# Mutations in a nanobody designed against a Rho termination factor N-terminal domain-containing protein

Target sequence: MITVKNVSLRAFAFPGKGDIHERVVAPGDAKEIELTIPVYKFVSTYVNAGELEVISGELVNPDSDADDVTIDELRAEAEELGIKVDARWKKSRLQQEIEAAKAAS

Starting nanobody (VHH) sequence: QVQLQESGGGLVQPGGSLRLSCAASGFTVGDYWMSWVRQAPGEGREWVSTILGGSDSTYYADSVKGRFTIARDNVKNTLYLLMDSLKSDDTAVYYCARHDDPPAGFAYWGQGTQVTVSS

Backbone model:
Amino acid sequence: MITVKNVSLRAFAFPGKGDIHERVVAPGDAKEIELTIPVYKFVSTYVNAGELEVISGELVNPDSDADDVTIDELRAEAEELGIKVDARWKKSRLQQEIEAAKAAS
Amino acid sequence: QVQLQESGGGLVQPGGSLRLSCAASGFTVGDYWMSWVRQAPGEGREWVSTILGGSDSTYYADSVKGRFTIARDNVKNTLYLLMDSLKSDDTAVYYCARHDDPPAGFAYWGQGTQVTVSS
């Protein structure tokens, strides 16, 4: 769930099914909405245009694990620690190597 | 070519009523979300009301709720704002505007019509 405020002079309807009244945010109002892929793309477009603002929650792509560190972030951290990263390692192996390196300091 | 022309403003006493009109050309008013926005002297623009295209859903700013009514007439291709119980704080230039597709906000505005509420 995220909360989105309308900071423009126009109304918006978030994408989705069901009654349009549940999906409209009028100027000056805020609405809590489930962050689906269509909602993510819609909100991102209007935040970039300066017309909507996320005031609670995080605007992250629902297809990514929003609460998880990415494998690219883990690889970068491992490389900063001097670990020789194998491209076949998955997140769990990278996390183990990072923790081992930190414990050895 | 898209054009919007507001009319119906004037001088009115507190507690009075007015009906503003917005004649549209170049598009069908019922197909678009349409809004009234006002600007008082020395102030920024303030949203007043919206009517959704394709439906009869209407929305109002808290400052006008219960006193103003947005409506449209698809035969005359005209948007209306019916204003009752007018107050001095309603004094402003009133504009009609057509919503556009993202990210454009309001693409088309009228020239505005002056409403003055004074005793």
């Amino acid at each position: 769930m995220i909360t989105v405020k309308n900071v423009s002079l126009r109304a918006f309807a978030f994408p989705g099914k069901g009654d349009i009244h549940e999906r409209v945010v009028a100027p000056g109002d805020a609405k809590e909405i489930e962050l689906t892929i269509p909602v993510y793309k819609f909100v991102s477009t209007y935040v970039n245009a300066g017309e909507l603002e996320v005031i609670s929650g995080e605007l992250v792509n629902p297809d990514s694990d929003a609460d998880d560190v990415t494998i690219d972030e883990l690889r970068a951290e491992a490389e900063e620690l001097g670990i020789k990263v194998d491209a076949r390692w998955k997140k769990s192996r990278l996390q183990q190597e990072i923790e081992a390196a930190k414990a050895a300091s | 070519q898209v054009q919007l022309q507001e009319s119906g403003g004037g001088l009115v006493q507190p507690g009075g009523s007015l009906r503003l009109s917005c004649a549209a050309s170049g598009f069908t008013v019922g197909d678009y979300w349409m809004s009234w926005v006002r600007q008082a002297p020395g102030e920024g623009r303030e949203w007043v009301s919206t009517i959704l295209g394709g439906s009869d859903s209407t929305y109002y700013a808290d400052s006008v709720k219960g006193r103003f009514t947005i409506a449209r007439d698809n035969v005359k291709n005209t948007l209306y704002l019916l204003m009752d119980s007018l107050k001095s704080d309603d004094t402003a230039v009133y504009y009609c505007a057509r919503h556009d597709d993202p990210p454009a906000g309001f693409a088309y505005w009228g020239q505005g019509t002056q409403v003055t509420v004074s005793s």

The target was a Rho termination factor N-terminal domain-containing protein, or possibly one domain of it. Residues are numbered sequentially along each chain, without an antibody numbering scheme. All structures and outcomes described here were computed and have not been verified by experiment.

The starting site included a target loop spanning L9 to A13, contacted by binder W33 in CDR1, H99 and F106 in CDR3, and framework R45 and W47. W47 also reached target A26 and P27. In CDR2, L52 and Y59 met the target's helical I20 and H21 and nearby V24, while P102 in CDR3 lay against target Y46 on another helix.

Each variant was built from and compared with the parent sequence, meaning the best design at that point. All mutations were in the binder.

## D100Q and F106I

In CDR3, D100 grazed target R10, and F106 rested against target L9 and R10. The variant was predicted to bind more weakly and was not kept. It had no reliable pose, so losing the aromatic ring or the negative charge near arginine were only possible explanations.

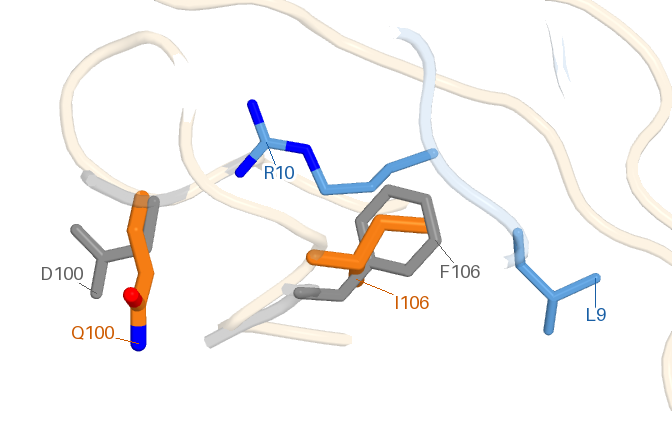
F106I and D100Q on the parent pose near target L9 and R10, with old side chains gray, new ones orange and target residues blue. Each close-up shows one of several predicted models, with close polar atoms joined by dashes; the text follows the consensus of the predictions, so the two can differ.

## W33H and S57N

W33 covered target A11, F12 and A13, while S57 in CDR2 brushed target H21. The modelled interaction became weaker, and the parent sequence was retained. No dependable placement emerged, but the smaller, more polar histidine may have covered the loop less well than tryptophan.

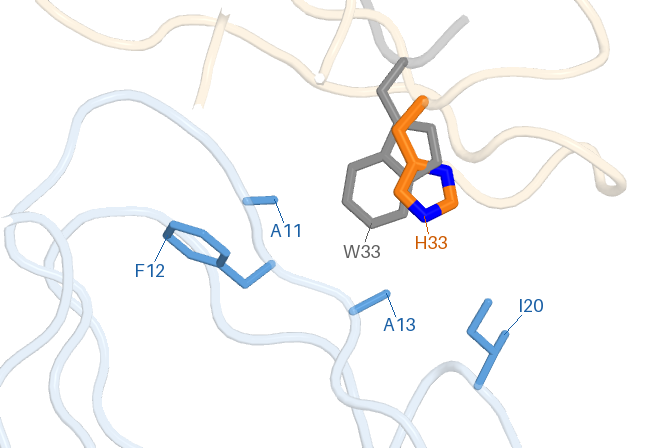
W33H beside target A11, F12, A13 and I20.

## W33L and G105Q

This variant replaced the tryptophan over target A11 to A13 and a CDR3 glycine that lightly touched target R10. It was a poorer predicted binder and was discarded. Its pose was uncertain. Leucine lacks a flat ring and glutamine allows fewer backbone shapes than glycine, so either could have contributed.

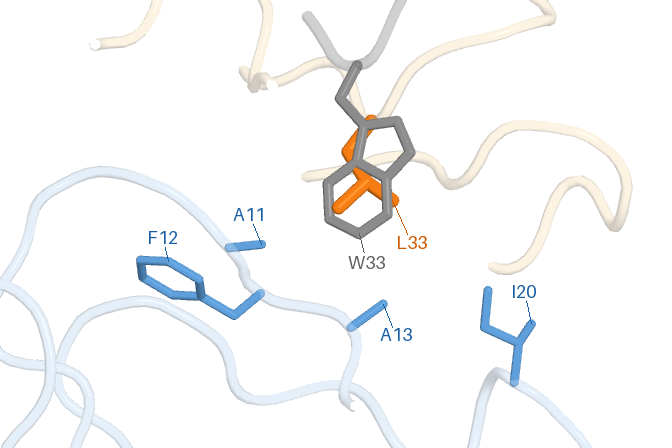
W33L beside target A11, F12, A13 and I20.

## L52T and F106W

L52 lay against target I20, and F106 against target L9 and R10. Predicted binding weakened, and neither mutation was kept. The complex could not be modelled confidently. Threonine may have offered too little nonpolar surface, or tryptophan may have fitted poorly in the starting arrangement.

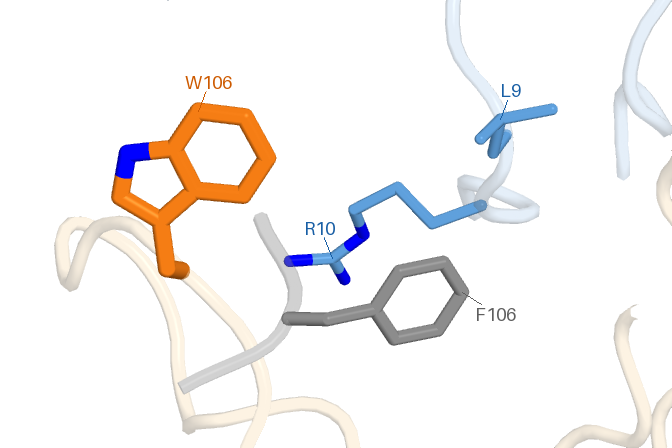
F106W overlaid on the parent pose, with target L9 and R10.

## G30D and H99S

G30 in CDR1 had no consistent target contact, whereas H99 sat against target R10 and A11. The pair gave a poorer predicted binder and was dropped. Without a credible pose, the cost of removing the histidine ring could not be separated from that of adding a charge to CDR1.

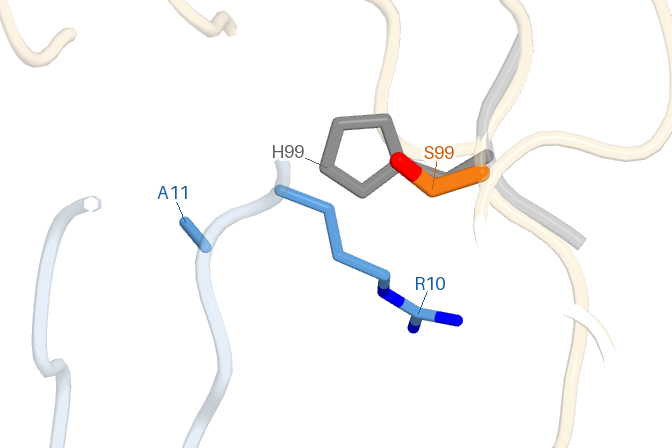
H99S beside target R10 and A11.

## W33N and P102G

W33 contacted target A11 to A13, and P102 contacted target Y46. Replacing both weakened the modelled interaction, leaving the parent sequence in place. The binding geometry was unresolved. Asparagine probably covered less of the target loop, and glycine may have loosened CDR3.

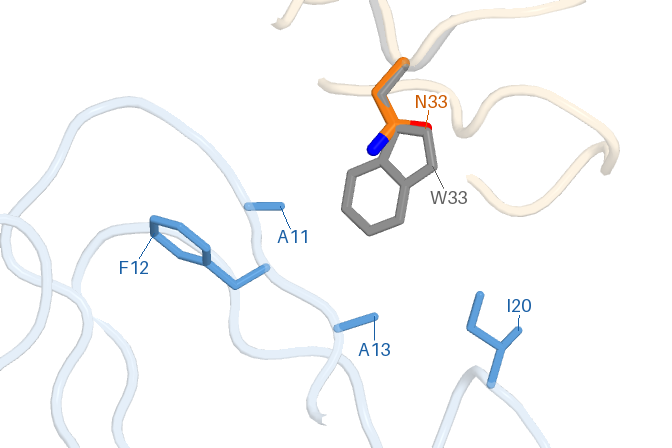
W33N overlaid on the parent pose, with target A11, F12, A13 and I20.

## H99W and P102T

Within CDR3, H99 met target R10 and A11, and P102 met target Y46. Predicted binding was about the same, so the parent sequence stayed. W99 lay against target L9 and R10, while T102 only skimmed target R10 and Y46. Binder D101 gained a backbone hydrogen bond to target Y46, and P103 reached target T45 and Y46, perhaps offsetting the lost proline contact.

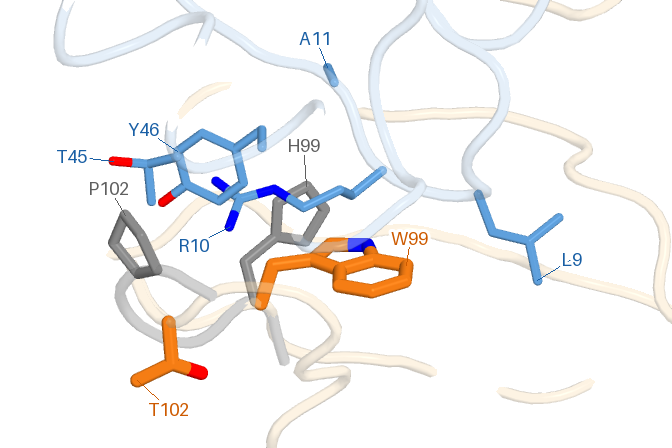
H99W and P102T with target L9, R10, A11, T45 and Y46.

## D101E and F106P

D101 in CDR3 made marginal contact with target Y46, and F106 covered target L9 and R10. This variant was predicted to bind more weakly and was set aside. It could not be positioned reliably. Proline removes the aromatic surface and constrains the backbone, which may have disturbed CDR3, although D101E could also have mattered.

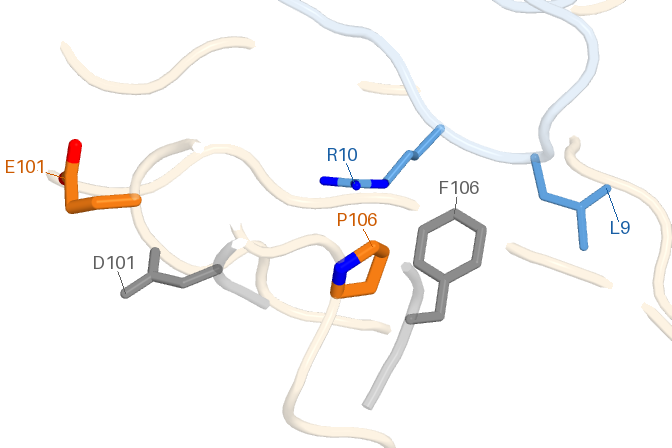
F106P and D101E with target L9 and R10.

## Y59E and A104I

Y59 hydrogen-bonded to target H21 and leaned on target V24; A104 in CDR3 had no stable contact. The modelled interaction grew weaker, and both mutations were dropped. With no trustworthy pose, plausible causes included a charge beside nonpolar V24 and added bulk within CDR3.

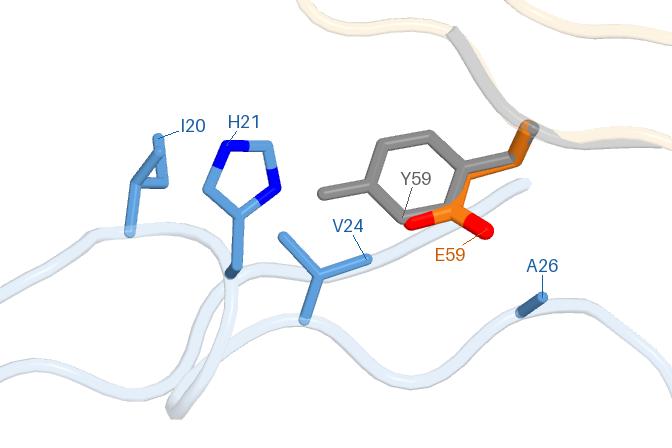
Y59E overlaid on the parent pose, with target I20, H21, V24 and A26.

## H99A and P102V

The original histidine touched target R10 and A11, and the proline touched target Y46. The variant was a comparable predicted binder and was not adopted. A99 still met target R10, while V102 grazed target R10 and Y46. Neither original side chain therefore appeared essential in this pose.

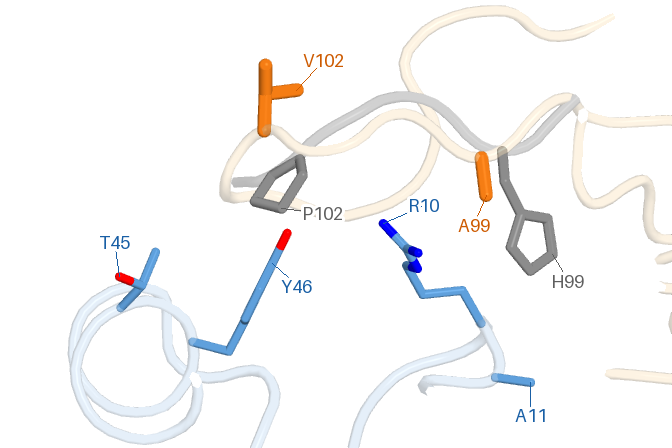
H99A and P102V with target R10, A11, T45 and Y46.

## L52R and F106V

L52 supplied hydrophobic contact with target I20, as F106 did with target L9 and the R10 side chain. Weaker binding was predicted, and the parent sequence remained. No convincing pose was found. Arginine may have suited the nonpolar isoleucine poorly, and valine may have been too short to replace phenylalanine.

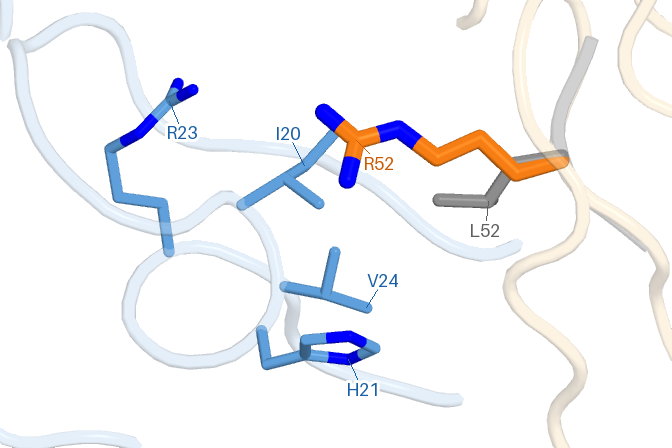
L52R overlaid on the parent pose, with target I20, H21, R23 and V24.

## W33F and S57G

W33 spanned target A11 to A13, and S57 just reached target H21. The modelled interaction was essentially unchanged, and the parent sequence was kept. F33 contacted target A11, A13 and I20, while G57 still brushed H21. Binder L52 gained contact with target V24, and A104 formed a backbone hydrogen bond to target Y46. A nonpolar aromatic ring thus seemed able to substitute for tryptophan.

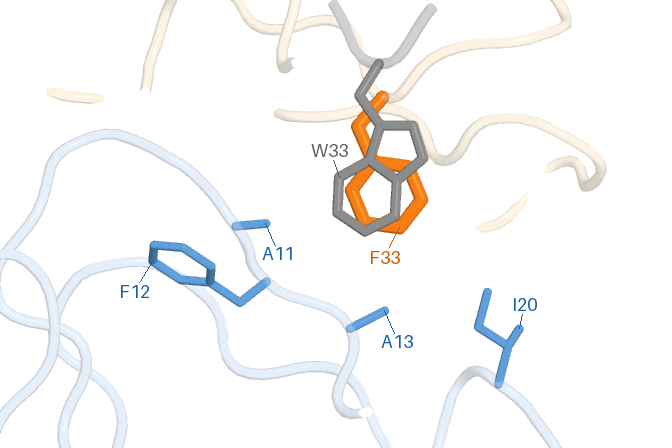
W33F beside target A11, F12, A13 and I20.

## W33V and D100Q

These mutations removed the ring over target A11 to A13 and the acidic group near target R10. The result was a poorer predicted binder, which was discarded. Although its placement was uncertain, the outcome fitted a preference for a broad hydrophobic ring at position 33. A cost from D100Q remained possible.

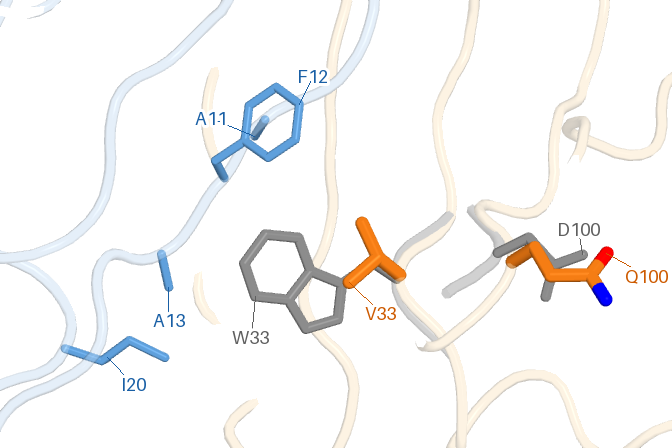
W33V and D100Q overlaid on the parent pose, with target A11, F12, A13 and I20.

## L52I and Y59V

In CDR2, L52 touched target I20, while Y59 hydrogen-bonded to target H21 and touched V24. Predicted binding stayed about level, and neither mutation was carried forward. I52 and V59 preserved the nonpolar contacts, and binder T58 gained a backbone hydrogen bond to target H21, possibly compensating for the one lost with tyrosine.

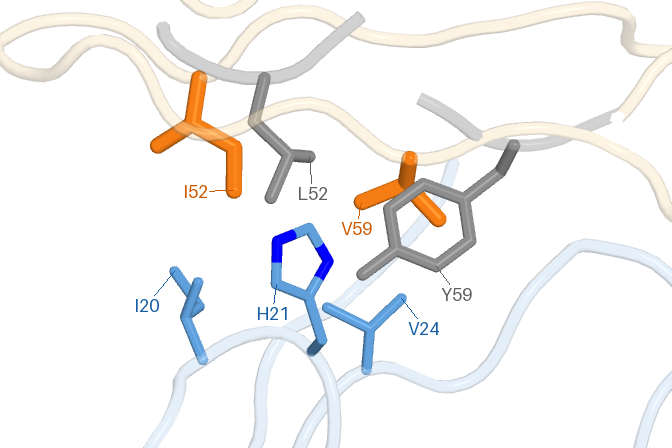
Y59V and L52I with target I20, H21 and V24.

## S57G and Y59F

S57 skimmed target H21, and Y59 engaged target H21 and V24. Replacing them left the modelled interaction much as before, so the parent sequence stood. F59 lay against both target residues without the hydrogen bond, G57 remained peripheral, and binder H99 gained a hydrogen bond to target R10. The tyrosine hydroxyl appeared dispensable here.

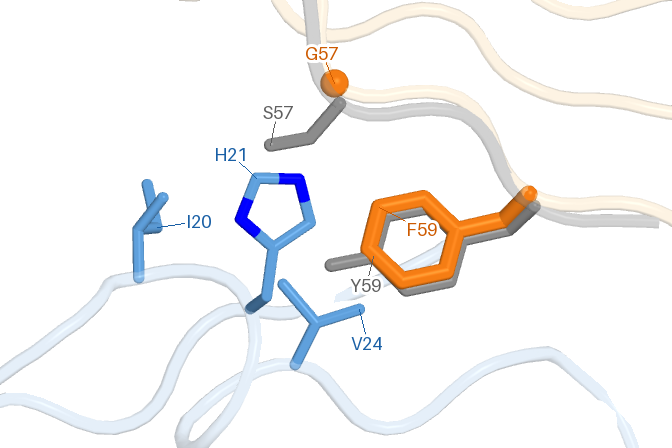
Y59F and S57G with target I20, H21 and V24.

## A104G and A107M

Neither CDR3 alanine had a persistent target contact. The variant was predicted to bind more tightly and became the parent sequence. G104 lightly touched target A49 and E51, while M107 made no regular contact. Nearby, binder D101 gained a backbone hydrogen bond to target Y46, and P103 settled against that tyrosine. The benefit may have come indirectly from CDR3 shape, but it could not be assigned to either mutation alone.

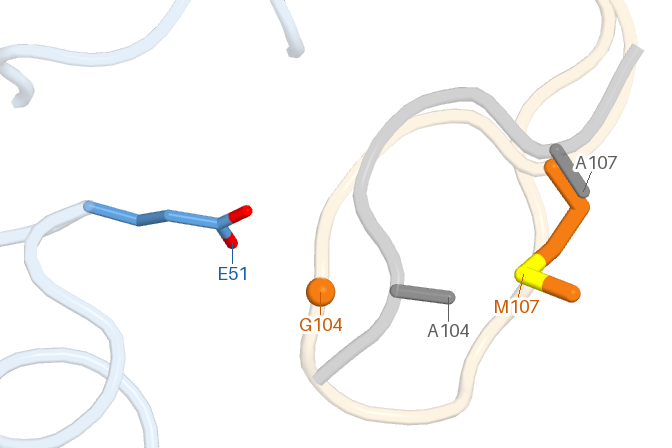
A104G and A107M with target E51.

## S57I and P103Y

In the new parent sequence, S57 hydrogen-bonded to target H21, and P103 in CDR3 rested on target T45 and Y46. The modelled interaction became stronger, and both mutations were carried forward. The pose shifted: I57 lay against target H21, while Y103 covered target A13, F14 and P15 and hydrogen-bonded to target R23.

Binder W33 additionally reached target I20 and V24, and Y59 reached target A26. Binder L52 left target I20, and the backbone hydrogen bonds from D100 to target R10 and from D101 to target Y46 were lost. Tyrosine's ring and hydroxyl plausibly suited a nonpolar patch bordered by arginine, although its effect was not isolated from that of S57I.

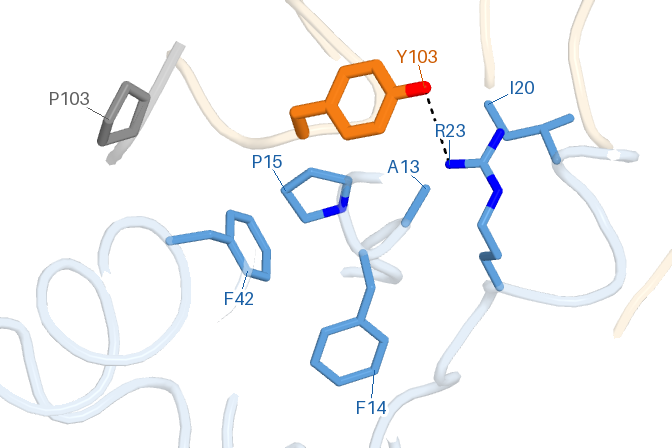
P103Y with target A13, F14, P15, I20, R23 and F42, the earlier binder overlaid on the new pose.

## D101S and F106K

After the shift, D101 made a backbone hydrogen bond to target R10, and F106 no longer contacted the target consistently. This variant was a better predicted binder and became the parent sequence. S101 kept the backbone bond, and K106 found no regular partner, so the contacts did not explain the gain. Unlike the earlier mutations at position 106, this one replaced a ring that had already left the interface, which may be why it was tolerated.

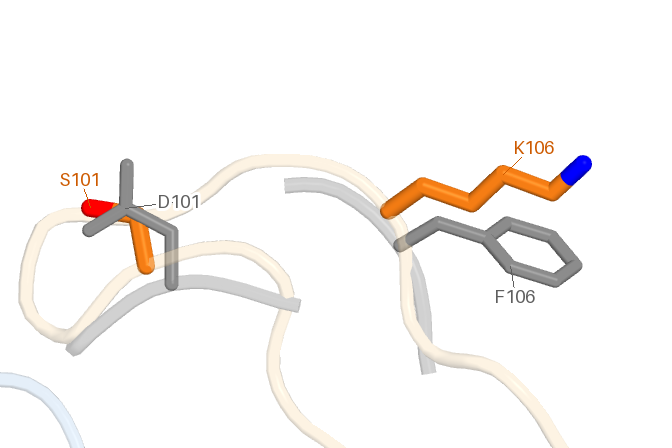
D101S and F106K, with no target residue near enough to be drawn.

## Y103F and G104D

Y103 covered target A13 to P15 and hydrogen-bonded to target R23, while G104 made a backbone hydrogen bond to target R10. The variant was predicted to bind far more weakly and was not kept. F103 retained target A13 and F14 and gained I20 and a backbone hydrogen bond to Y46, but lost P15 and R23. D104 kept its backbone bond and added a salt bridge to target R10, while binder G105 lost its backbone bond to that arginine. Losing the hydroxyl, glycine's flexibility or both probably outweighed the new contacts.

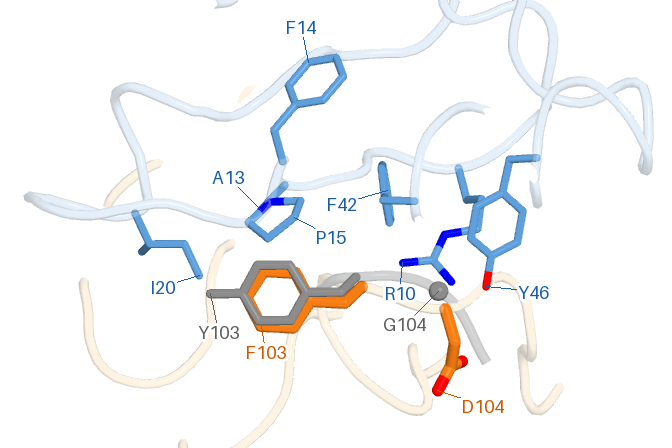
Y103F and G104D with target R10, A13, F14, P15, I20, F42 and Y46.

## The design with S57I, D101S, P103Y, A104G, F106K and A107M

The best sequence overall was: QVQLQESGGGLVQPGGSLRLSCAASGFTVGDYWMSWVRQAPGEGREWVSTILGGSDITYYADSVKGRFTIARDNVKNTLYLLMDSLKSDDTAVYYCARHDSPYGGKMYWGQGTQVTVSS

It was a far better predicted binder than the starting nanobody, and its interface was modelled with moderate confidence.

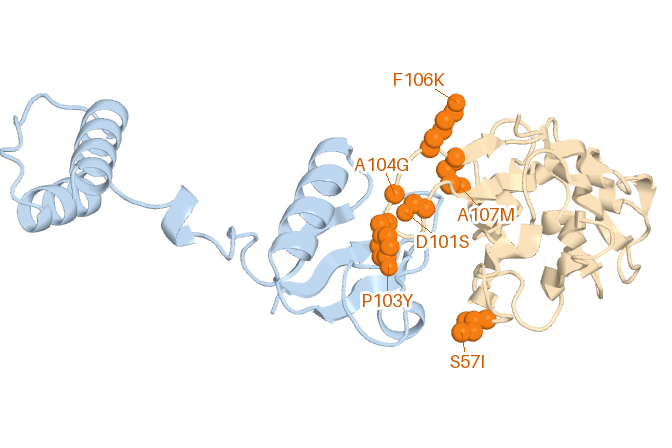
The final complex, with the target pale blue, the binder pale orange and side chains that differ from the start as orange spheres.

The predictions favored two aromatic residues over the target's A11 to P15 loop. Binder W33 covered target A11 to A13, I20 and V24, and only phenylalanine replaced it without a predicted loss. Binder Y103 covered target A13 to P15 and offered a hydrogen bond to R23.

Around target R10, the favored design relied largely on backbone hydrogen bonds from binder S101, G104 and G105, supported by the H99 and M107 side chains. G105 also bonded to target Y46, and the P102 backbone paired with that of target A13. On the flanks, framework R45 and W47 met target L9, while L52, I57 and Y59 surrounded target H21. Hydrophobic side chains appeared to suit these CDR2 positions.

Because mutations came in pairs, preferences at single positions remained inferences. Within that limit, the predictions argued against aliphatic or smaller polar residues at binder position 33, threonine or charge at 52, an acid at 59, and replacing F106 while it contacted the target. Most strongly, they favored keeping tyrosine at 103 together with glycine at 104, even over a salt bridge to target R10.